Fitting a minibinder to a SiaC family protein

The surface this binder covers is mostly helical, with leucine, valine and aromatic side chains set among lysines and glutamates, and a short stretch of loop at one edge. It belongs to a SiaC family regulatory phosphoprotein domain-containing protein from Bacteroidota.

The target sequence, which may be a single domain of that protein: MEKQFYFPGSEDKPKINFDPKNNVFEIMGNSYPEESPKFYIPLINWVTEYSNYANDKTHVVCKFEYFNSLSAKLLYELFFELQKITESGKKVSISWYYDPNDHFILEKGQEYKNVLEIPFDLISY

The starting 64-residue minibinder: NPITEKELLKKYYAQFLALFKKFGGEGEGPVSQAQKRKNREQFHKYMEILDKEFEAELAKIRAQ

Predicted structure:
């Protein structure tokens, strides 16, 4: 049974709770770490390993308040790595929450939805 | 004259955002499922090229 990836969140780094045992996969908050690759690459590598024993259904919840351009690229890498899990027949989906008054978060969610093949639901608060 | 790793990363992320907007943006109207699939295929194709070019340039900088 495989390990949780947990980060409690901070002013510039999102909270992350990827927990296969309880089937909870959440990212929320702000993302503008000074060295975005150092923050995100461990999570991306964790997902690569998780793909070897992935749950039959993995549903990821994203609740971002803000993220910078660098994080946007690394989030794409994360989502693409998650999408690769479906190659083994497992299901992966993403719920992307946005404040209707926050055009940036909505626009980015629409862009992710249009370049990923997995179900990607845009959900307004 | 020599580009730094930091400058290369900024160039790379700017190129990513341009591709992301080009193939991930909705435009003004609805997009068919077939066109969405083509957009995804083109995005991934160009991203692969961009990633290979970035890795090659990064390797040159680190070999100095």
């Amino acid at each position: 049974m495989e390990k949780q990836f947990y980060f409690p969140g901070s002013e510039d780094k999102p909270k992350i709770n990827f927990d296969p045992k309880n089937n909870v996969f959440e990212i929320m908050g702000n993302s503008y770490p000074e060295e975005s690759p150092k923050f995100y690459i461990p999570l991306i590598n964790w997902v690569t390993e998780y793909s070897n024993y992935a749950n039959d259904k993995t549903h990821v919840v994203c609740k971002f308040e803000y993220f910078n351009s660098l994080s946007a690229k690394l989030l794409y890498e994360l989502f693409f790595e998650l999408q690769k899990i479906t190659e083994s027949g497992k299901k992966v989906s993403i719920s992307w929450y946005y404040d209707p008054n926050d055009h940036f978060i909505l626009e980015k969610g629409q862009e992710y939805k249009n370049v990923l093949e997995i179900p990607f639901d845009l959900i307004s608060y | 004259n020599p580009i730094t790793e930091k400058e290369l990363l900024k160039k790379y992320y700017a190129q990513f955002l341009a591709l992301f907007k080009k193939f991930g943006g909705e435009g003004e109207g609805p997009v068919s499922q077939a066109q969405k699939r083509k957009n995804r295929e083109q995005f991934h194709k160009y991203m692969e090229i961009l990633d290979k070019e970035f890795e090659a340039e990064l390797a040159k900088i680190r070999a100095q």

The binder meets the target with two helices joined by a loop. Each mutant below carries a swap made in the template, meaning the best design so far, and is ranked against it. All structures and outcomes here are computed, and none comes from a measurement.

Problem: What does Y12L do in the binder's first helix?

Solution: The mutant is about level with the template, which stays as it is. Tyrosine lies against target K73 and hydrogen bonds to it, while leucine keeps only the packing. Binder D51 gains a salt bridge to that lysine and binder M47 meets target Y76, which may offset the loss.

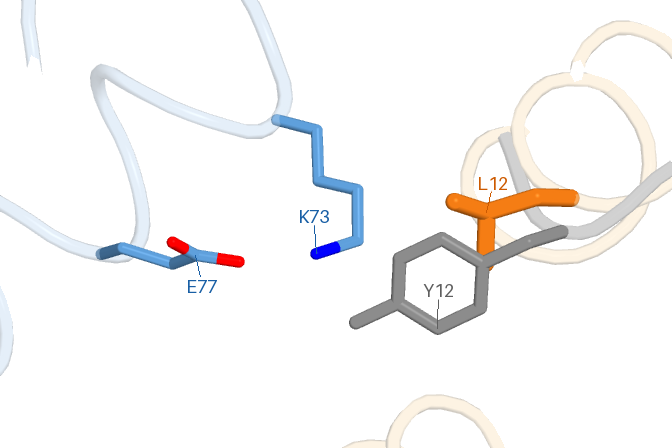
Y12L beside target K73 and E77, with the old side chain gray, the new one orange and target residues blue. The close-ups each come from a single predicted structure, whose polar contacts are dashed; the text follows the consensus of the predictions, so the two can differ.

Problem: How does D51E fare in the second helix?

Solution: It is a poorer predicted binder and is dropped. The aspartate only grazes target K73. Glutamate offers the same charge with a longer reach, but the mutant cannot be placed reliably on the target, so charge alone seems insufficient.

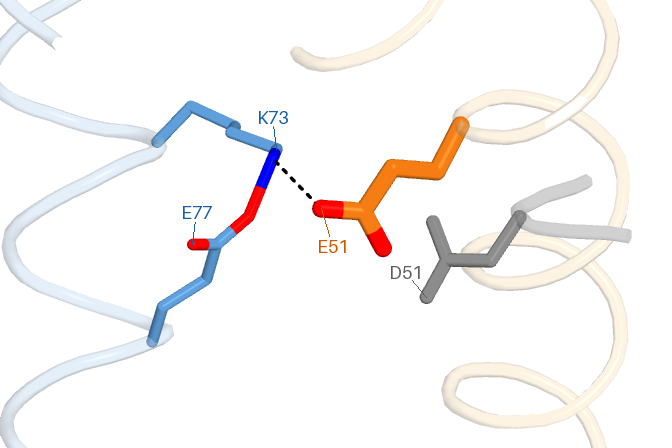
D51E with target K73 and E77.

Problem: What about D51N at the same position?

Solution: This mutant is far inferior by the score, and its placement is uncertain. Asparagine keeps roughly the size of aspartate but removes the charge near target K73. Together, the two swaps suggest that both a short side chain and a negative charge matter, and D51 stays.

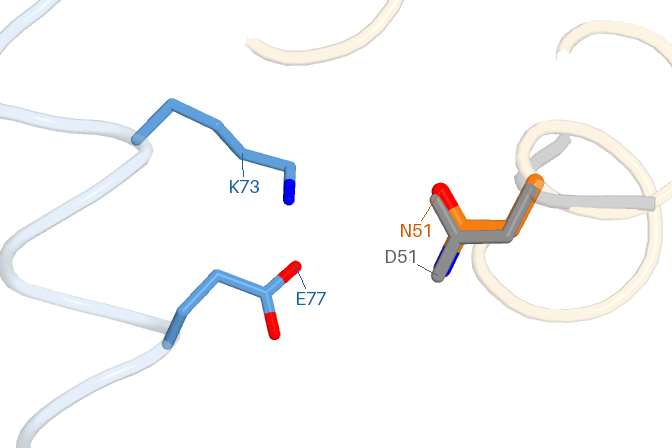
D51N laid onto the template's pose, near target K73 and E77.

Problem: What follows from F16L in the first helix?

Solution: Predicted binding is poorer, so F16 remains. Its ring rests against target A72, K73 and Y76. Leucine may be too small to cover that patch, although the modelled complex is too doubtful to show its contacts.

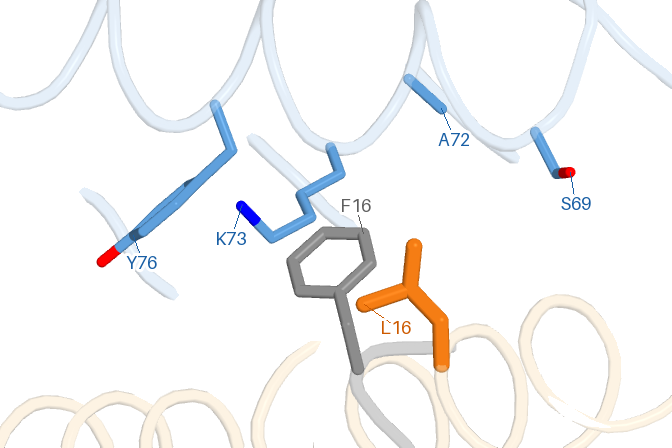
F16L among target S69, A72, K73 and Y76.

Problem: How does the second helix take F43Y?

Solution: The mutant is inferior by the score and is set aside. Phenylalanine sits against target Y76 and V115. Tyrosine adds a hydroxyl, whose bulk or polarity may be unwelcome in this greasy spot, but there is no dependable pose to confirm that.

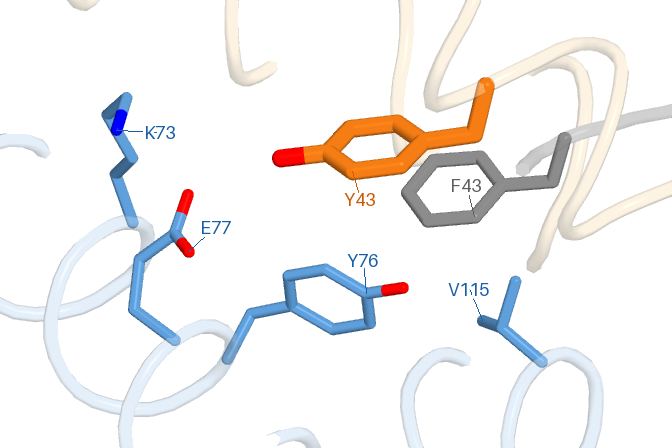
F43Y with target K73, Y76, E77 and V115.

Problem: Does E26Q, in the binder's loop, make a difference?

Solution: It gives a poorer predicted binder and is not kept. Glutamate hydrogen bonds to target N114. Glutamine could in principle do likewise, and with the mutant's position unresolved, the contacts leave the drop unexplained.

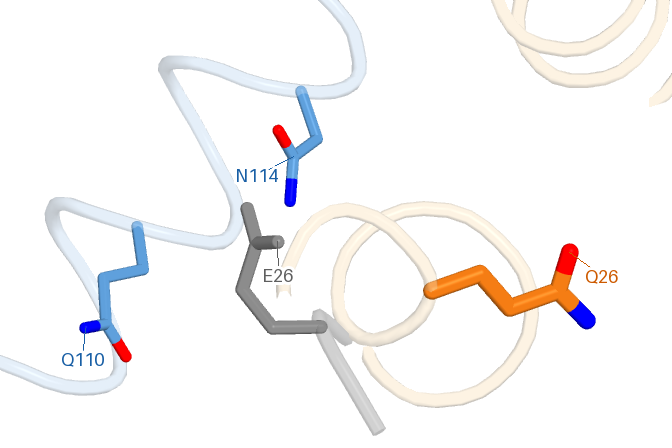
E26Q near target Q110 and N114.

Problem: What is the effect of L17I in the first helix?

Solution: The swap is inferior by the score, so L17 stays. Leucine leans on target S69, whereas the mutant has no clear docking position. Isoleucine branches closer to the backbone, which may suit the helix or this contact less well.

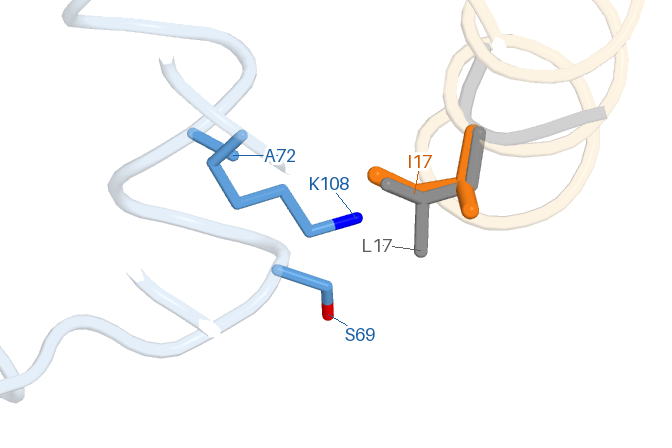
L17I with target S69, A72 and K108.

Problem: Back in the loop, how does E26G compare?

Solution: It is a poorer predicted binder, and the template stands. Glycine removes the side chain that bonds to target N114 and allows the backbone more freedom. A looser loop could be the cost, though the predicted arrangement is too uncertain to say.

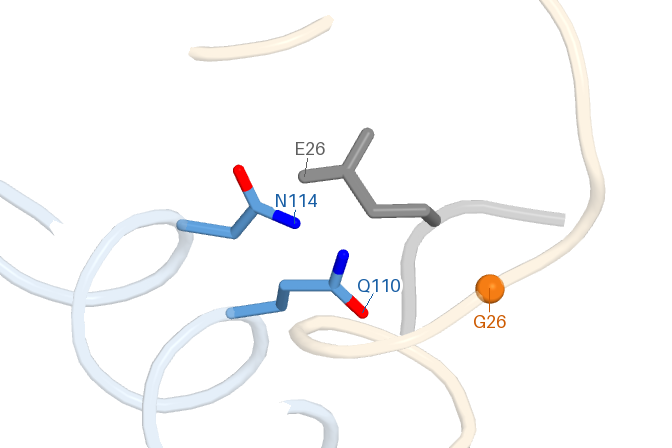
E26G beside target Q110 and N114.

Problem: What happens with F20L in the first helix?

Solution: This is a better predicted binder and becomes the template. Leucine touches target E111, Y112 and V115, just as phenylalanine does, so the contacts alone do not explain the gain. A smaller nonpolar side chain may simply settle more comfortably against this target helix.

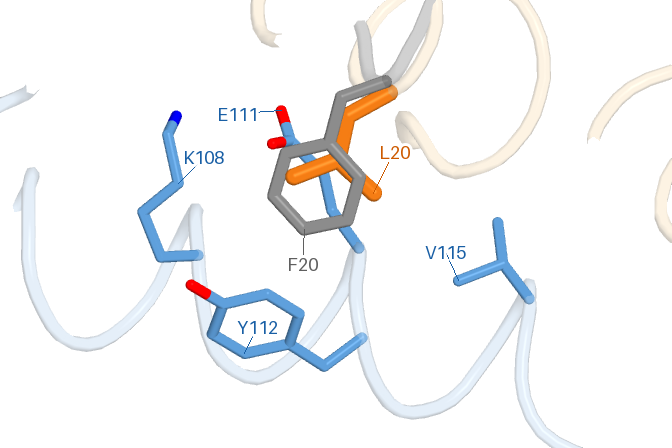
F20L among target K108, E111, Y112 and V115.

Problem: What does L9Y do, earlier in the first helix?

Solution: Predicted binding is essentially unchanged, and L9 is retained. Neither side chain makes lasting contact with the target, so the larger ring seems to have nothing to act on.

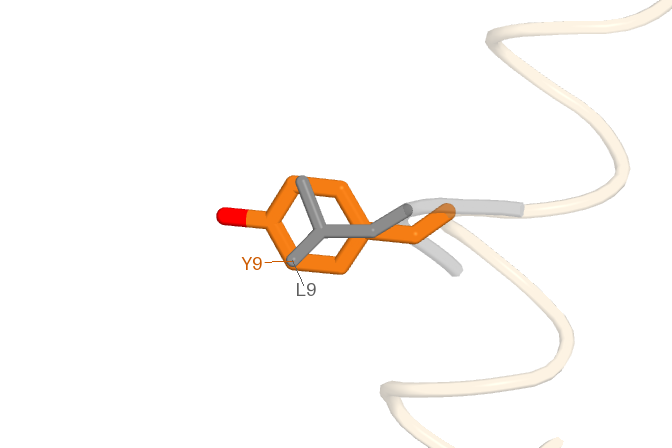
L9Y, with no target residue close enough to draw.

Problem: How does the loop respond to G25N?

Solution: The mutant is a far poorer predicted binder and is discarded. Glycine lightly brushes target E111 and N114, and asparagine brushes only E111. Nearby, binder K21 loses its salt bridge to target E107, and binder E26 loses both its contact with target Q110 and its hydrogen bond to N114. Glycine probably permits a turn that holds these neighbors in place.

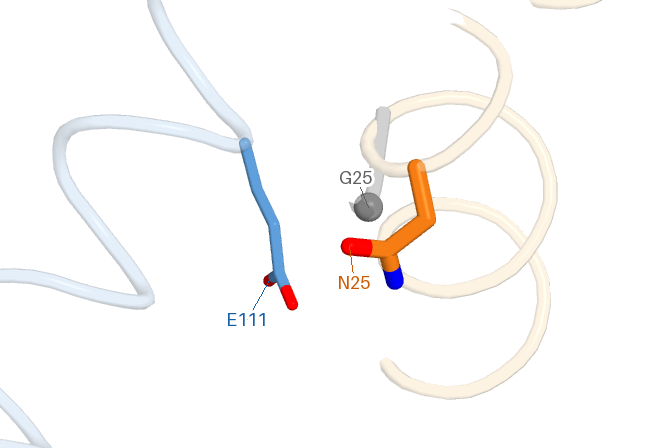
G25N next to target E111.

Problem: Where does the loop swap E26A rank?

Solution: It roughly ties with the template, which keeps E26. Alanine gives up the contact with target Q110 and the hydrogen bond to target N114, so these look dispensable here. Losing that bond is therefore a doubtful explanation for the glutamine and glycine results, although those come from the earlier template.

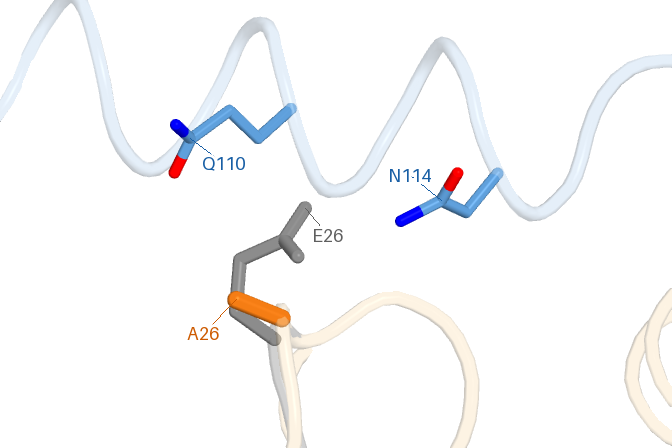
E26A with target Q110 and N114.

Problem: What comes of L20N in the first helix?

Solution: It is far inferior by the score, and L20 stays. Leucine nestles against target E111, Y112 and V115, while the asparagine mutant finds no trustworthy placement. Burying an amide without hydrogen bond partners is costly, so this site appears to need nonpolar character as well as moderate size.

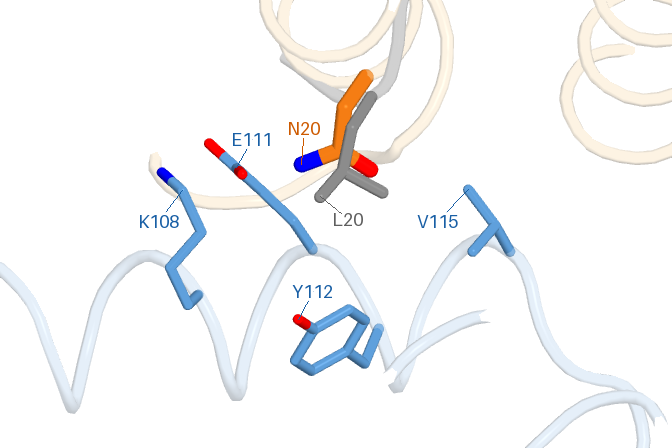
L20N laid onto the template's pose, among target K108, E111, Y112 and V115.

Problem: How does G24R fare at the end of the first helix?

Solution: Predicted binding is far poorer, and the swap is rejected. The glycine backbone hydrogen bonds to target N114. Such a close approach may leave no room for arginine, though the mutant's own contacts cannot be read with confidence.

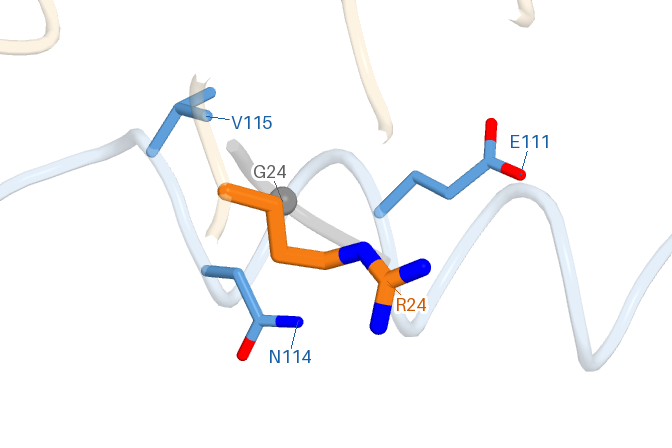
G24R near target E111, N114 and V115.

Problem: What does Y13G do within the first helix?

Solution: The mutant is a far better predicted binder and takes over as the template, with F20L carried along. Tyrosine presses on target L70 and K73. Glycine only skims target S69 and L70, but binder L9 now reaches L70. Glycine usually destabilizes a helix, so a plausible reading is that removing the bulky ring improves the seating enough to outweigh that cost.

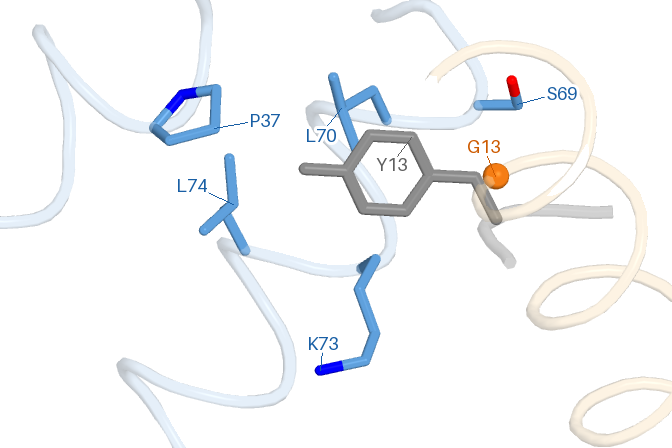
Y13G with target P37, S69, L70, K73 and L74.

Problem: How does L9Y compare in the first helix of this new template?

Solution: It again makes little difference by the score and is not adopted. This time both leucine and tyrosine lie against target L70. Either seems to supply enough nonpolar surface.

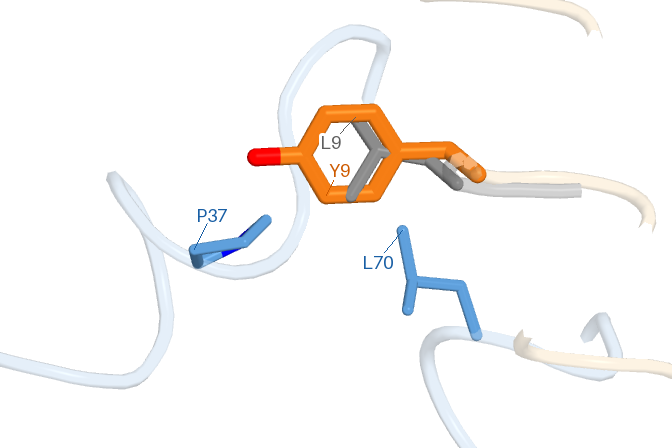
L9Y beside target P37 and L70.

Problem: What about G24N, where the first helix ends?

Solution: This is a far poorer predicted binder, so G24 remains. Asparagine contacts target E111 and hydrogen bonds to target N114, in place of the bond from glycine's backbone. Binder M47 gains contact with target Y76, while binder E26 loses its bond to N114. These trades hardly explain so large a drop. Taken with G24R, it suggests a need for glycine's small size or backbone freedom.

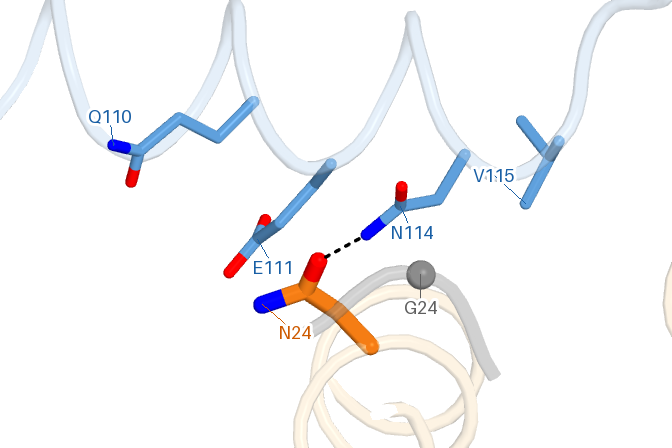
G24N among target Q110, E111, N114 and V115.

Problem: Does K21R in the first helix change the ranking?

Solution: The two are comparable predicted binders, and the template keeps K21. Lysine forms a salt bridge with target E107, whereas arginine rests against target E111. Both place a positive charge by an acidic patch, which may matter more than the exact pairing.

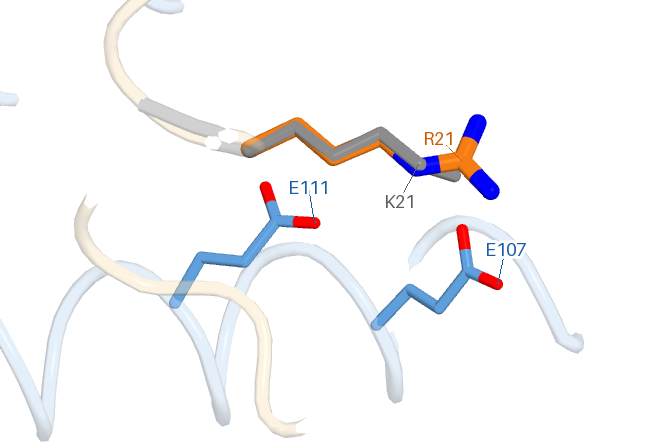
K21R with target E107 and E111.

Problem: What is the result of F43L in the second helix?

Solution: It is superior by the score and becomes the template. Leucine keeps the contacts with target Y76 and V115, and the surroundings adjust. Binder V31 meets target N114, binder Q33 hydrogen bonds to the backbone of target E117, and binder K36 comes near the like charge of target K113. Binder L20 loses contact with target V115, binder R40 stops packing against target E117, and binder E26 loses its bond to target N114. Given the tyrosine result, less bulk here may let the second helix sit better.

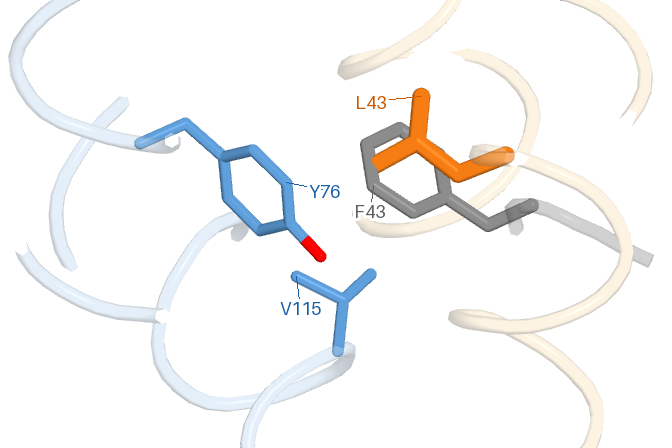
F43L beside target Y76 and V115.

The best design overall combines F20L, Y13G and F43L. It is a far better predicted binder than the start, and its interface is modelled with confidence.

Its sequence: NPITEKELLKKYGAQFLALLKKFGGEGEGPVSQAQKRKNREQLHKYMEILDKEFEAELAKIRAQ

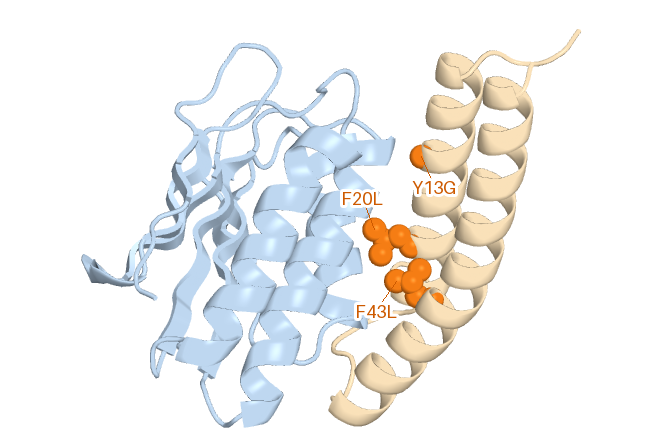
The final complex, with the target pale blue, the binder pale orange and the side chains that differ from the start as orange spheres.

For this target, the predictions favor a nonpolar core with side chains sized to each site. Binder position 16 prefers phenylalanine to leucine against target A72, K73 and Y76. Leucine is preferred at binder position 17 by target S69 and K108, at 20 by target E111 and Y112, and at 43 by target Y76 and V115. Glycine is favored over tyrosine at binder position 13, with leucine or tyrosine at 9 covering target L70. It is also favored at binder positions 24 and 25, where the chain turns past target N114.

Around that core, the final model pairs binder D51 with target K73, binder K21 with target E107, and binder R37 and R40 with target E117. Binder Y12 and H44 hydrogen bond to target K73 and Y76, respectively. Among the edge positions tested, 51 appears to need a short acidic side chain, while 12 tolerates leucine, 21 arginine and 26 alanine. The predictions argue against a polar residue at binder position 20, tyrosine at 43, isoleucine at 17, glutamine or glycine at 26, and larger side chains in place of the turn's glycines.